Scientist: The target is tRNA (adenosine(37)-N6)-threonylcarbamoyltransferase complex ATPase subunit type 1 TsaE, from Flavobacteriaceae.

Target sequence: MNIIYNIEDLDDIAKLLVSQAKSNLILFHGDMGVGKTTLIKAILKHLGCNADSKSPTFSIVEEYNCQAGSLVYHMDCYRLENEEEAYEMGLYEYFDEEHLTLIEWPSRISAMLPDSGLNVYLEFVDPDTRKISLK

Starting minibinder sequence: MDEMKIYKEILGRVVEAVEKALDEEGVKNEKIRFRAIIIFLRMVDEAWEEFREELRKRREKGENN

Predicted starting complex, target first:
Amino acid sequence: MNIIYNIEDLDDIAKLLVSQAKSNLILFHGDMGVGKTTLIKAILKHLGCNADSKSPTFSIVEEYNCQAGSLVYHMDCYRLENEEEAYEMGLYEYFDEEHLTLIEWPSRISAMLPDSGLNVYLEFVDPDTRKISLK
Amino acid sequence: MDEMKIYKEILGRVVEAVEKALDEEGVKNEKIRFRAIIIFLRMVDEAWEEFREELRKRREKGENN
């Protein structure tokens, strides 16, 4: 599925991604500044999520309390130096299919990721427009 | 009752139904297909809020199944 969308479509794209995340794992691919974090925030908003503001500055995983008492995780792997670091932190525990986990820069931990995740590819089209591809 | 699981299941099935209907009618234009999916997902959200309110009212009366 390939879609061209603009910023006005952001909430609609968030709904679509939730509908397609069968394994509770969404992997966001794309260059810096393409809009991965913006789209993740739209998903969290759609699910009625609130962040715990006490998270450490070095934490790569942020936990959100969402509607109906559900939990959602946002993992940003950008600053990981290697997969051994990720393994020592126990990041694989977040791939339990019970809680929605949203991952930026998943290539940093590709060896520990299950095959069941929804892969989301974002590309620039023009300043206000992106192409999203789901695999 | 796991409301989030039910919600996600409904969304997924609605998208599947819309895509199937569009495929059967030979609708290939990606812009039209995307608009159709989004219109129906928005309708599901509106219906879902009504259903959540119904569940809330039944919990207040002690009817939880």

Colleague: All structures and outcomes here are computed rather than measured, so real binding may differ.

Scientist: Where does the binder mutant with Glu3Tyr and Leu11Ile land relative to the starting design?

Colleague: Below it, in the prediction. In the binder's first helix, Glu3 rests against target Ala68 and Leu11 against target Ser19. The mutant cannot be placed reliably on the target. A bulky ring or a beta-branched side chain may fit poorly, but their effects cannot be separated. The start remains the running best.

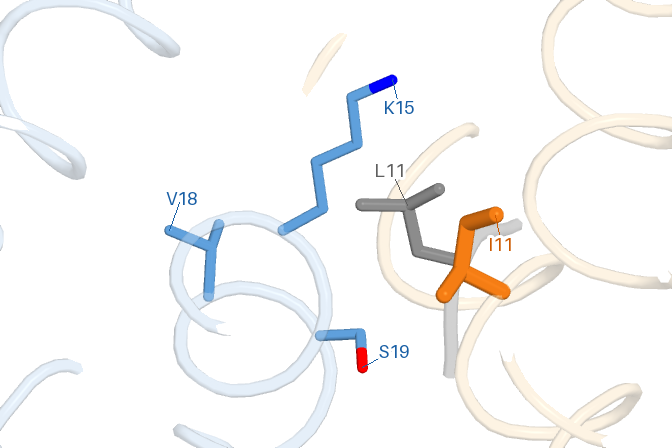
Leu11Ile, with the old side chain in gray, the new one in orange and target Lys15, Val18 and Ser19 in blue. In every panel, a dashed line is a polar contact in that particular model; only those that persist from model to model count as bonds in the text.

Scientist: Does Arg35Met damage binding to the target?

Colleague: It doesn't; predicted binding is stable. Arg35, in the binder's second helix, only grazes target Asp12, and methionine makes no lasting contact. The positive charge seems to contribute little, and the replacement is not kept.

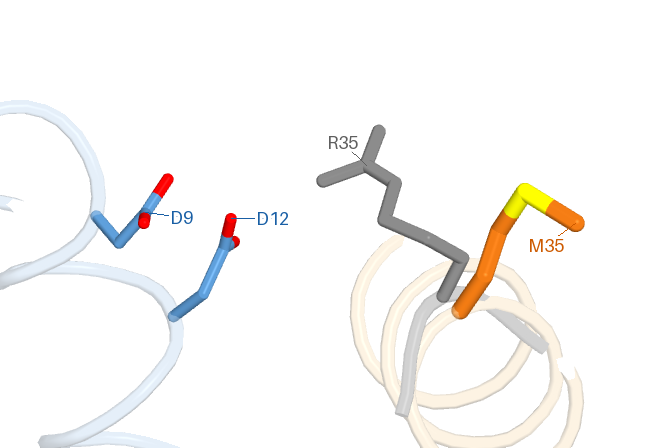
Arg35Met with target Asp9 and Asp12.

Scientist: Does the Phe34Ala mutant bind more tightly than the running best?

Colleague: No; binding is predicted to be weaker. Phe34, in the binder's second helix, lies against target Ile3 and Ile13. With alanine, no dependable arrangement emerges, probably because a methyl group cannot cover that hydrophobic patch as the ring does. Phenylalanine stays.

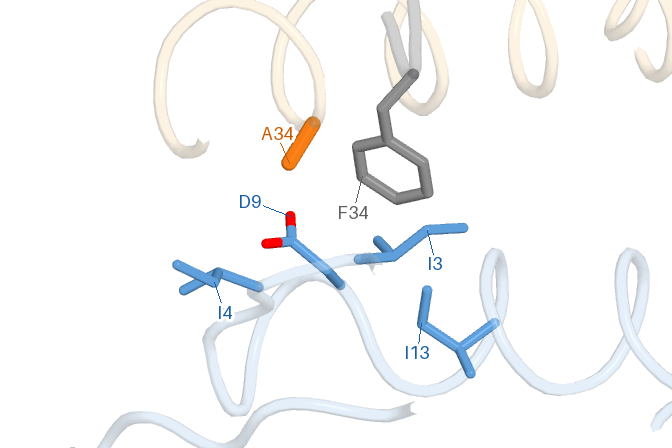
Phe34Ala with target Ile3, Ile4, Asp9 and Ile13.

Scientist: Where does Asp2Asn with Leu11Met land?

Colleague: Above the running best, as modelled, so both are carried forward. Binder position 2, in a loop, has no persistent target contact before or after. Met11 meets target Ser19 just as leucine did. Its flexible, unbranched chain may settle there more comfortably, but neither replacement is tested alone.

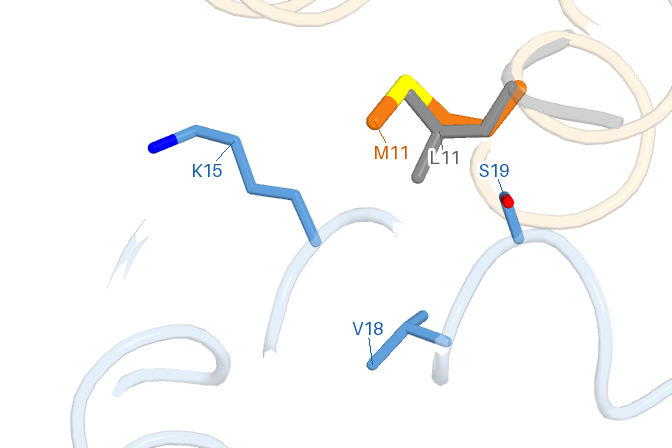
Leu11Met with target Lys15, Val18 and Ser19.

Scientist: Assess whether Lys8Met damages binding.

Colleague: It doesn't; predicted binding improves greatly, making this the running best. Lys8, in the binder's first helix, touches target Val18 and hydrogen-bonds to the backbone of target Ala21. Methionine gives up that bond and nestles against both residues. Elsewhere, binder Met4 gains contact with target Val72, binder Met11 with target Lys15, and binder Leu41 with target Ser19. This nonpolar patch apparently suits an uncharged chain, which avoids the cost of pulling a charge away from water.

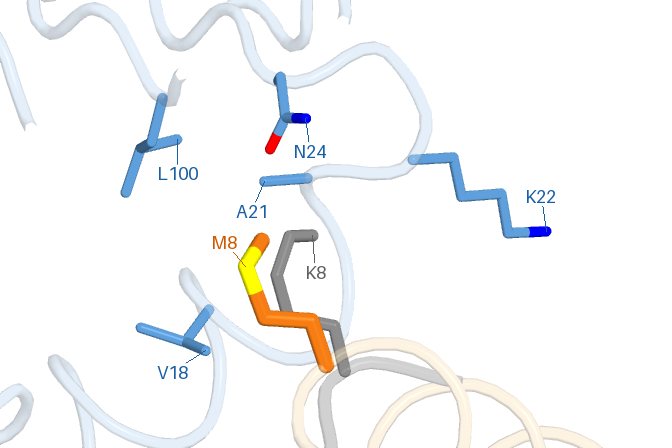
Lys8Met with target Val18, Ala21, Lys22, Asn24 and Leu100.

Scientist: Does the mutant with Gly12Arg and Asp45Tyr bind more tightly?

Colleague: No, computed binding is essentially unchanged, and neither is kept. At position 12 in the binder's first helix, arginine only brushes target Ser19, as glycine did. In the second helix, Tyr45 loses aspartate's salt bridge to target Lys15 but still touches that residue and reaches target His46. The salt bridge from binder Glu16 to target Lys22 also goes. The ring's added contact may offset these losses, or the bridges may matter little.

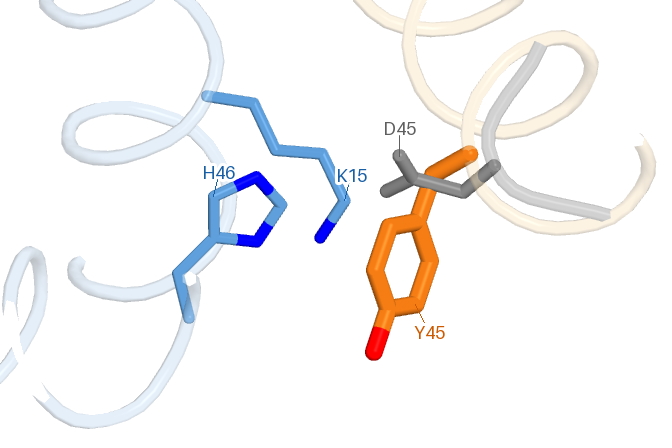
Asp45Tyr with target Lys15 and His46.

Scientist: Where does Ile38Asp with Arg42Trp fall relative to the running best?

Colleague: Far below it, by prediction, so both are dropped. On the binder's second helix, Ile38 sits against target Asp12 and Arg42 forms a salt bridge with it. The mutant has no reliable placement. Removing a positive partner while bringing a negative charge near that aspartate is plausibly unfavorable, though either replacement could dominate.

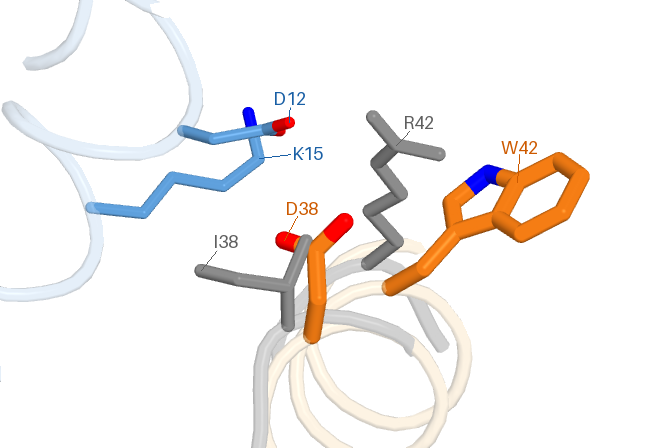
Arg42Trp and Ile38Asp, laid onto the earlier design's pose, with target Asp12 and Lys15.

Scientist: Do Leu41Lys and Asp45Tyr together harm binding?

Colleague: They do; predicted binding suffers badly, and the running best stands. Binder Leu41 contacts target Lys15 and Ser19, while binder Asp45 pairs with that same lysine. The mutant's position on the target becomes uncertain. Since Asp45Tyr was tolerated alongside Gly12Arg, suspicion falls on the new lysine, which would face a like charge.

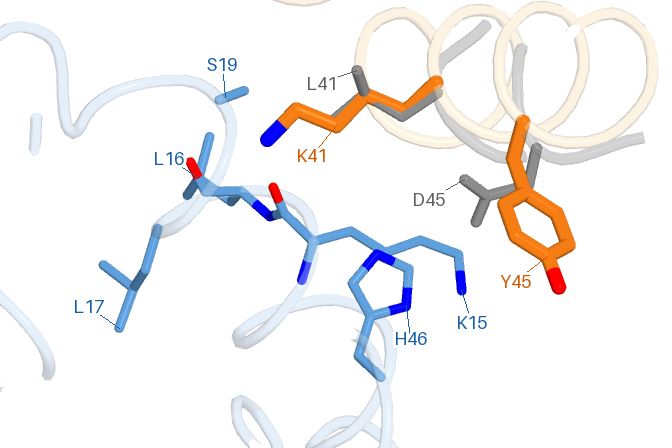
Leu41Lys and Asp45Tyr, laid onto the earlier design's pose, with target Lys15, Leu16, Leu17, Ser19 and His46.

Scientist: Does Val14Thr with Glu49Lys give tighter binding than the running best?

Colleague: Yes, it is expected to bind more tightly, and both are carried forward. Neither binder position, 14 in the first helix or 49 in the second, holds a target contact before or after. Binder Leu41 gains contact with target Leu16, while binder Asp45 loses its salt bridge to target Lys15. The effect may be indirect; the contacts don't clearly explain it.

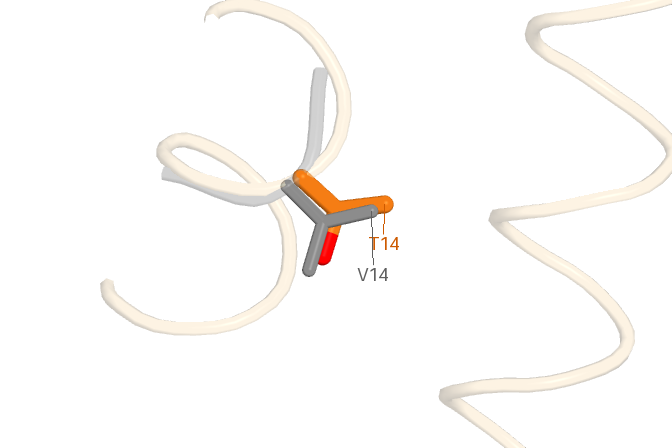
Val14Thr, with no target residue close enough to be drawn.

Scientist: Where does the mutant with Tyr7Ser and Gly12Tyr land?

Colleague: Far below the running best in the predictions, so it is set aside. Binder Tyr7 leans on target Val18 and hydrogen-bonds to target His46; serine keeps neither interaction. Binder Tyr12 reaches target Ser19, Gln20 and Lys22, and binder Val15 and Glu30 pick up contacts too. But binder Glu3, Met8 and Met11 lose target Ala68, Ala21 and Lys15, respectively. The first helix may shift because an anchor is gone, a new ring intrudes, or both.

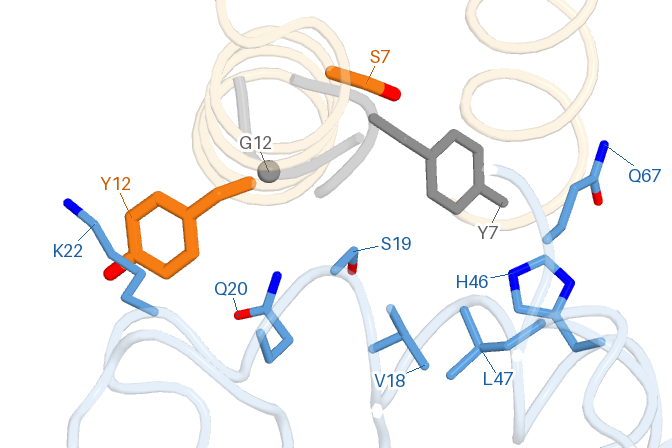
Gly12Tyr and Tyr7Ser with target Val18, Ser19, Gln20, Lys22, His46, Leu47 and Gln67.

Scientist: Assess whether Met11Ala with Gly12Arg damages binding.

Colleague: It does; modelled binding suffers, and neither is kept. Binder Ala11 still touches target Ser19 but loses methionine's contact with target Lys15, while Arg12 merely skims that serine. Binder Met8, Glu16 and Leu41 lose target Ala21, Lys22 and Leu16, respectively, although binder Asp45 regains its salt bridge. Gly12Arg was tolerated in another pairing, so the shortened side chain is the likelier cause.

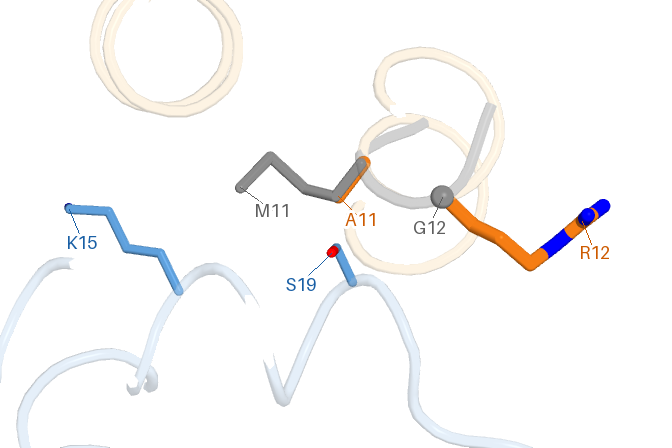
Met11Ala and Gly12Arg with target Lys15 and Ser19.

Scientist: Does the mutant with Gly12Leu and Ile37Gln bind more tightly?

Colleague: No; predicted binding is much weaker, leaving the running best unchanged. Binder Gly12 has only glancing contact with target Ser19, as does Ile37, in the binder's second helix, with target Met1 and Leu16. The mutant yields no trustworthy complex, and such light contacts don't explain why. Crowding at 12 or lost hydrophobic support at 37 are possibilities.

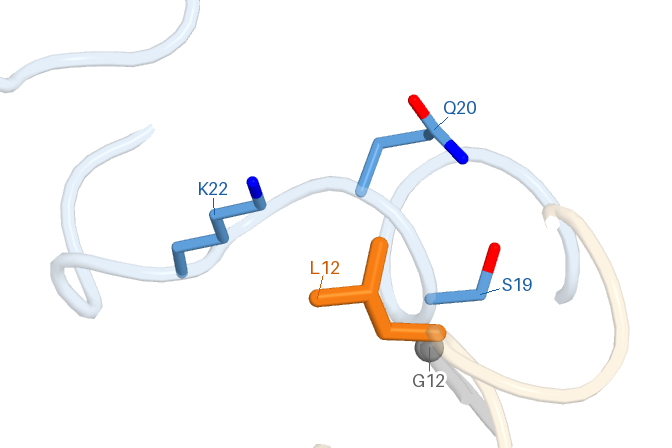
Gly12Leu with target Ser19, Gln20 and Lys22.

Scientist: Where does Met11Phe with Leu41Ala stand against the running best?

Colleague: Far below it, as computed, so both are dropped. Binder Met11 and Leu41 converge from different helices on target Lys15 and Ser19, and the leucine also meets target Leu16. No convincing placement remains. Alanine may leave a gap that a rigid ring on the other helix cannot fill, or the ring itself may clash.

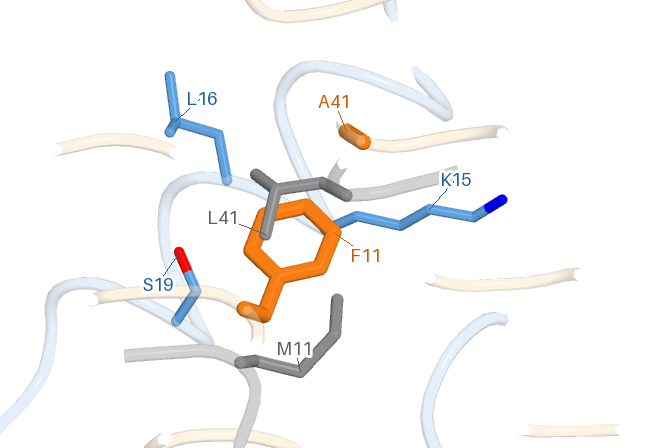
Met11Phe and Leu41Ala with target Lys15, Leu16 and Ser19.

Scientist: Does Leu41Lys alone damage binding?

Colleague: It does; predicted binding suffers severely, so leucine stays. It fits against target Lys15, Leu16 and Ser19, whereas the lysine mutant cannot be positioned with confidence. This replacement is enough by itself for a large loss, probably because it puts a positive charge into a nonpolar contact beside the target's own lysine.

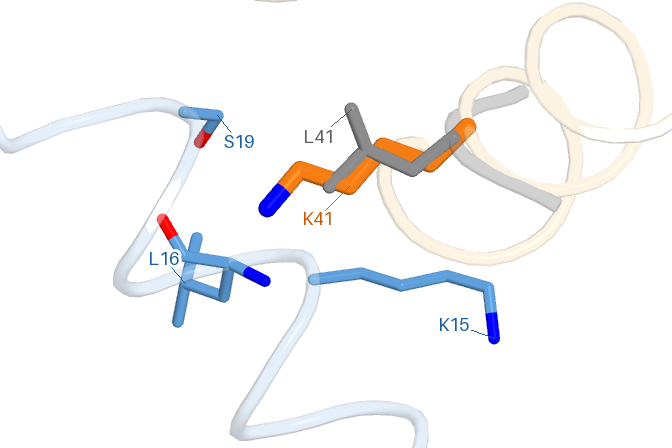
Leu41Lys, laid onto the earlier design's pose, with target Lys15, Leu16 and Ser19.

Scientist: Does Glu3Asp with Ile38Leu tighten binding?

Colleague: No; binding is expected to be weaker, and neither is kept. Binder position 3 still touches target Ala68, and position 38 still touches target Asp12, but binder Leu41 loses target Lys15. A shorter acid or different branching may disturb the fit even though the chemistry is conserved.

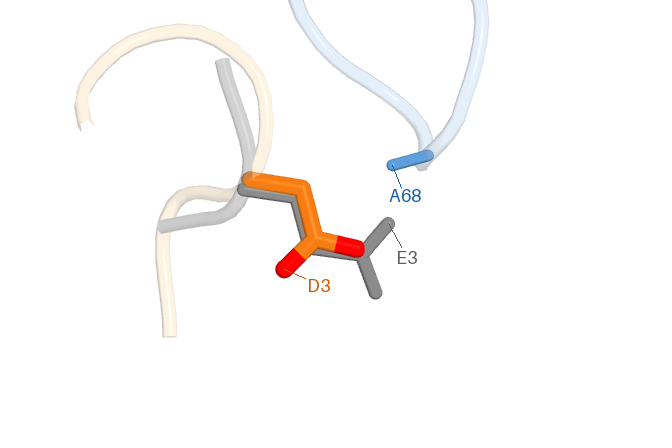
Glu3Asp with target Ala68.

Scientist: Where does the mutant with Glu16Gln and Asp45Met land?

Colleague: Far below the running best, by prediction, so it is discarded. Glu16, in the binder's first helix, forms a salt bridge with target Lys22, and binder Asp45 touches target Lys15. With both acids replaced, the bound arrangement is unresolved. Weaker attraction to those lysines is plausible, but an earlier mutant lost both salt bridges without falling behind, so the contacts don't fully explain this.

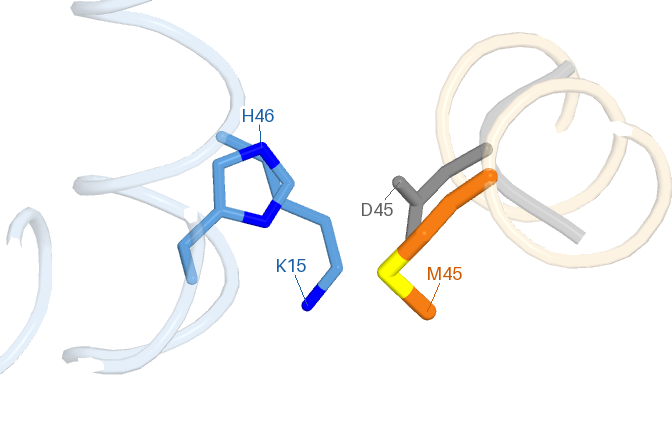
Asp45Met with target Lys15 and His46.

Scientist: Which design is best overall?

Colleague: The one carrying Asp2Asn, Lys8Met, Leu11Met, Val14Thr and Glu49Lys. It is predicted to be far better than the start, with a confidently modelled interface that also includes a hydrogen bond from binder Arg52 to target Gln67.

Final sequence: MNEMKIYMEIMGRTVEAVEKALDEEGVKNEKIRFRAIIIFLRMVDEAWKEFREELRKRREKGENN

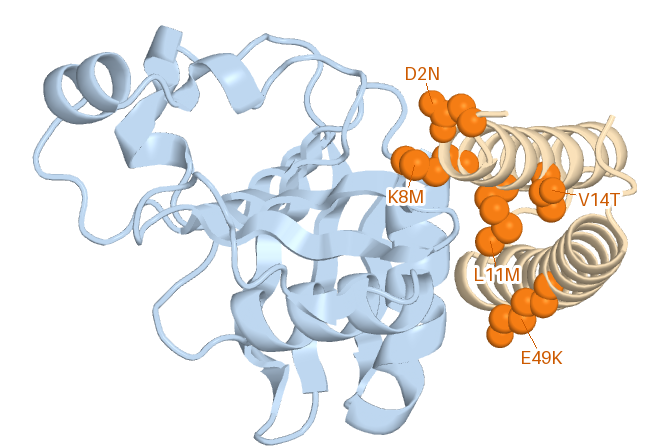
The whole final complex, with the target pale blue, the binder pale orange and side chains that differ from the start as orange spheres.

Scientist: What does this target want from a binder?

Colleague: The predictions most clearly favor hydrophobic side chains at three binder positions: methionine at 8 against target Val18 and Ala21, phenylalanine at 34 against target Ile3 and Ile13, and leucine at 41 against target Lys15, Leu16 and Ser19.

Paired replacements give less certain support for binder Met11 beside target Lys15 and Ser19, binder Tyr7 bonded to target His46, and binder Ile38 and Arg42 around target Asp12. Binder position 35 tolerates methionine, and positions 12 and 45 accept arginine and tyrosine together.

On the binder, the predictions favor avoiding lysine at 8 or 41 and alanine at 34. More tentatively, they argue against small side chains at 7 or 11, tyrosine or leucine at 12, an acid facing target Asp12, and neutralizing binder Glu16 and Asp45 together.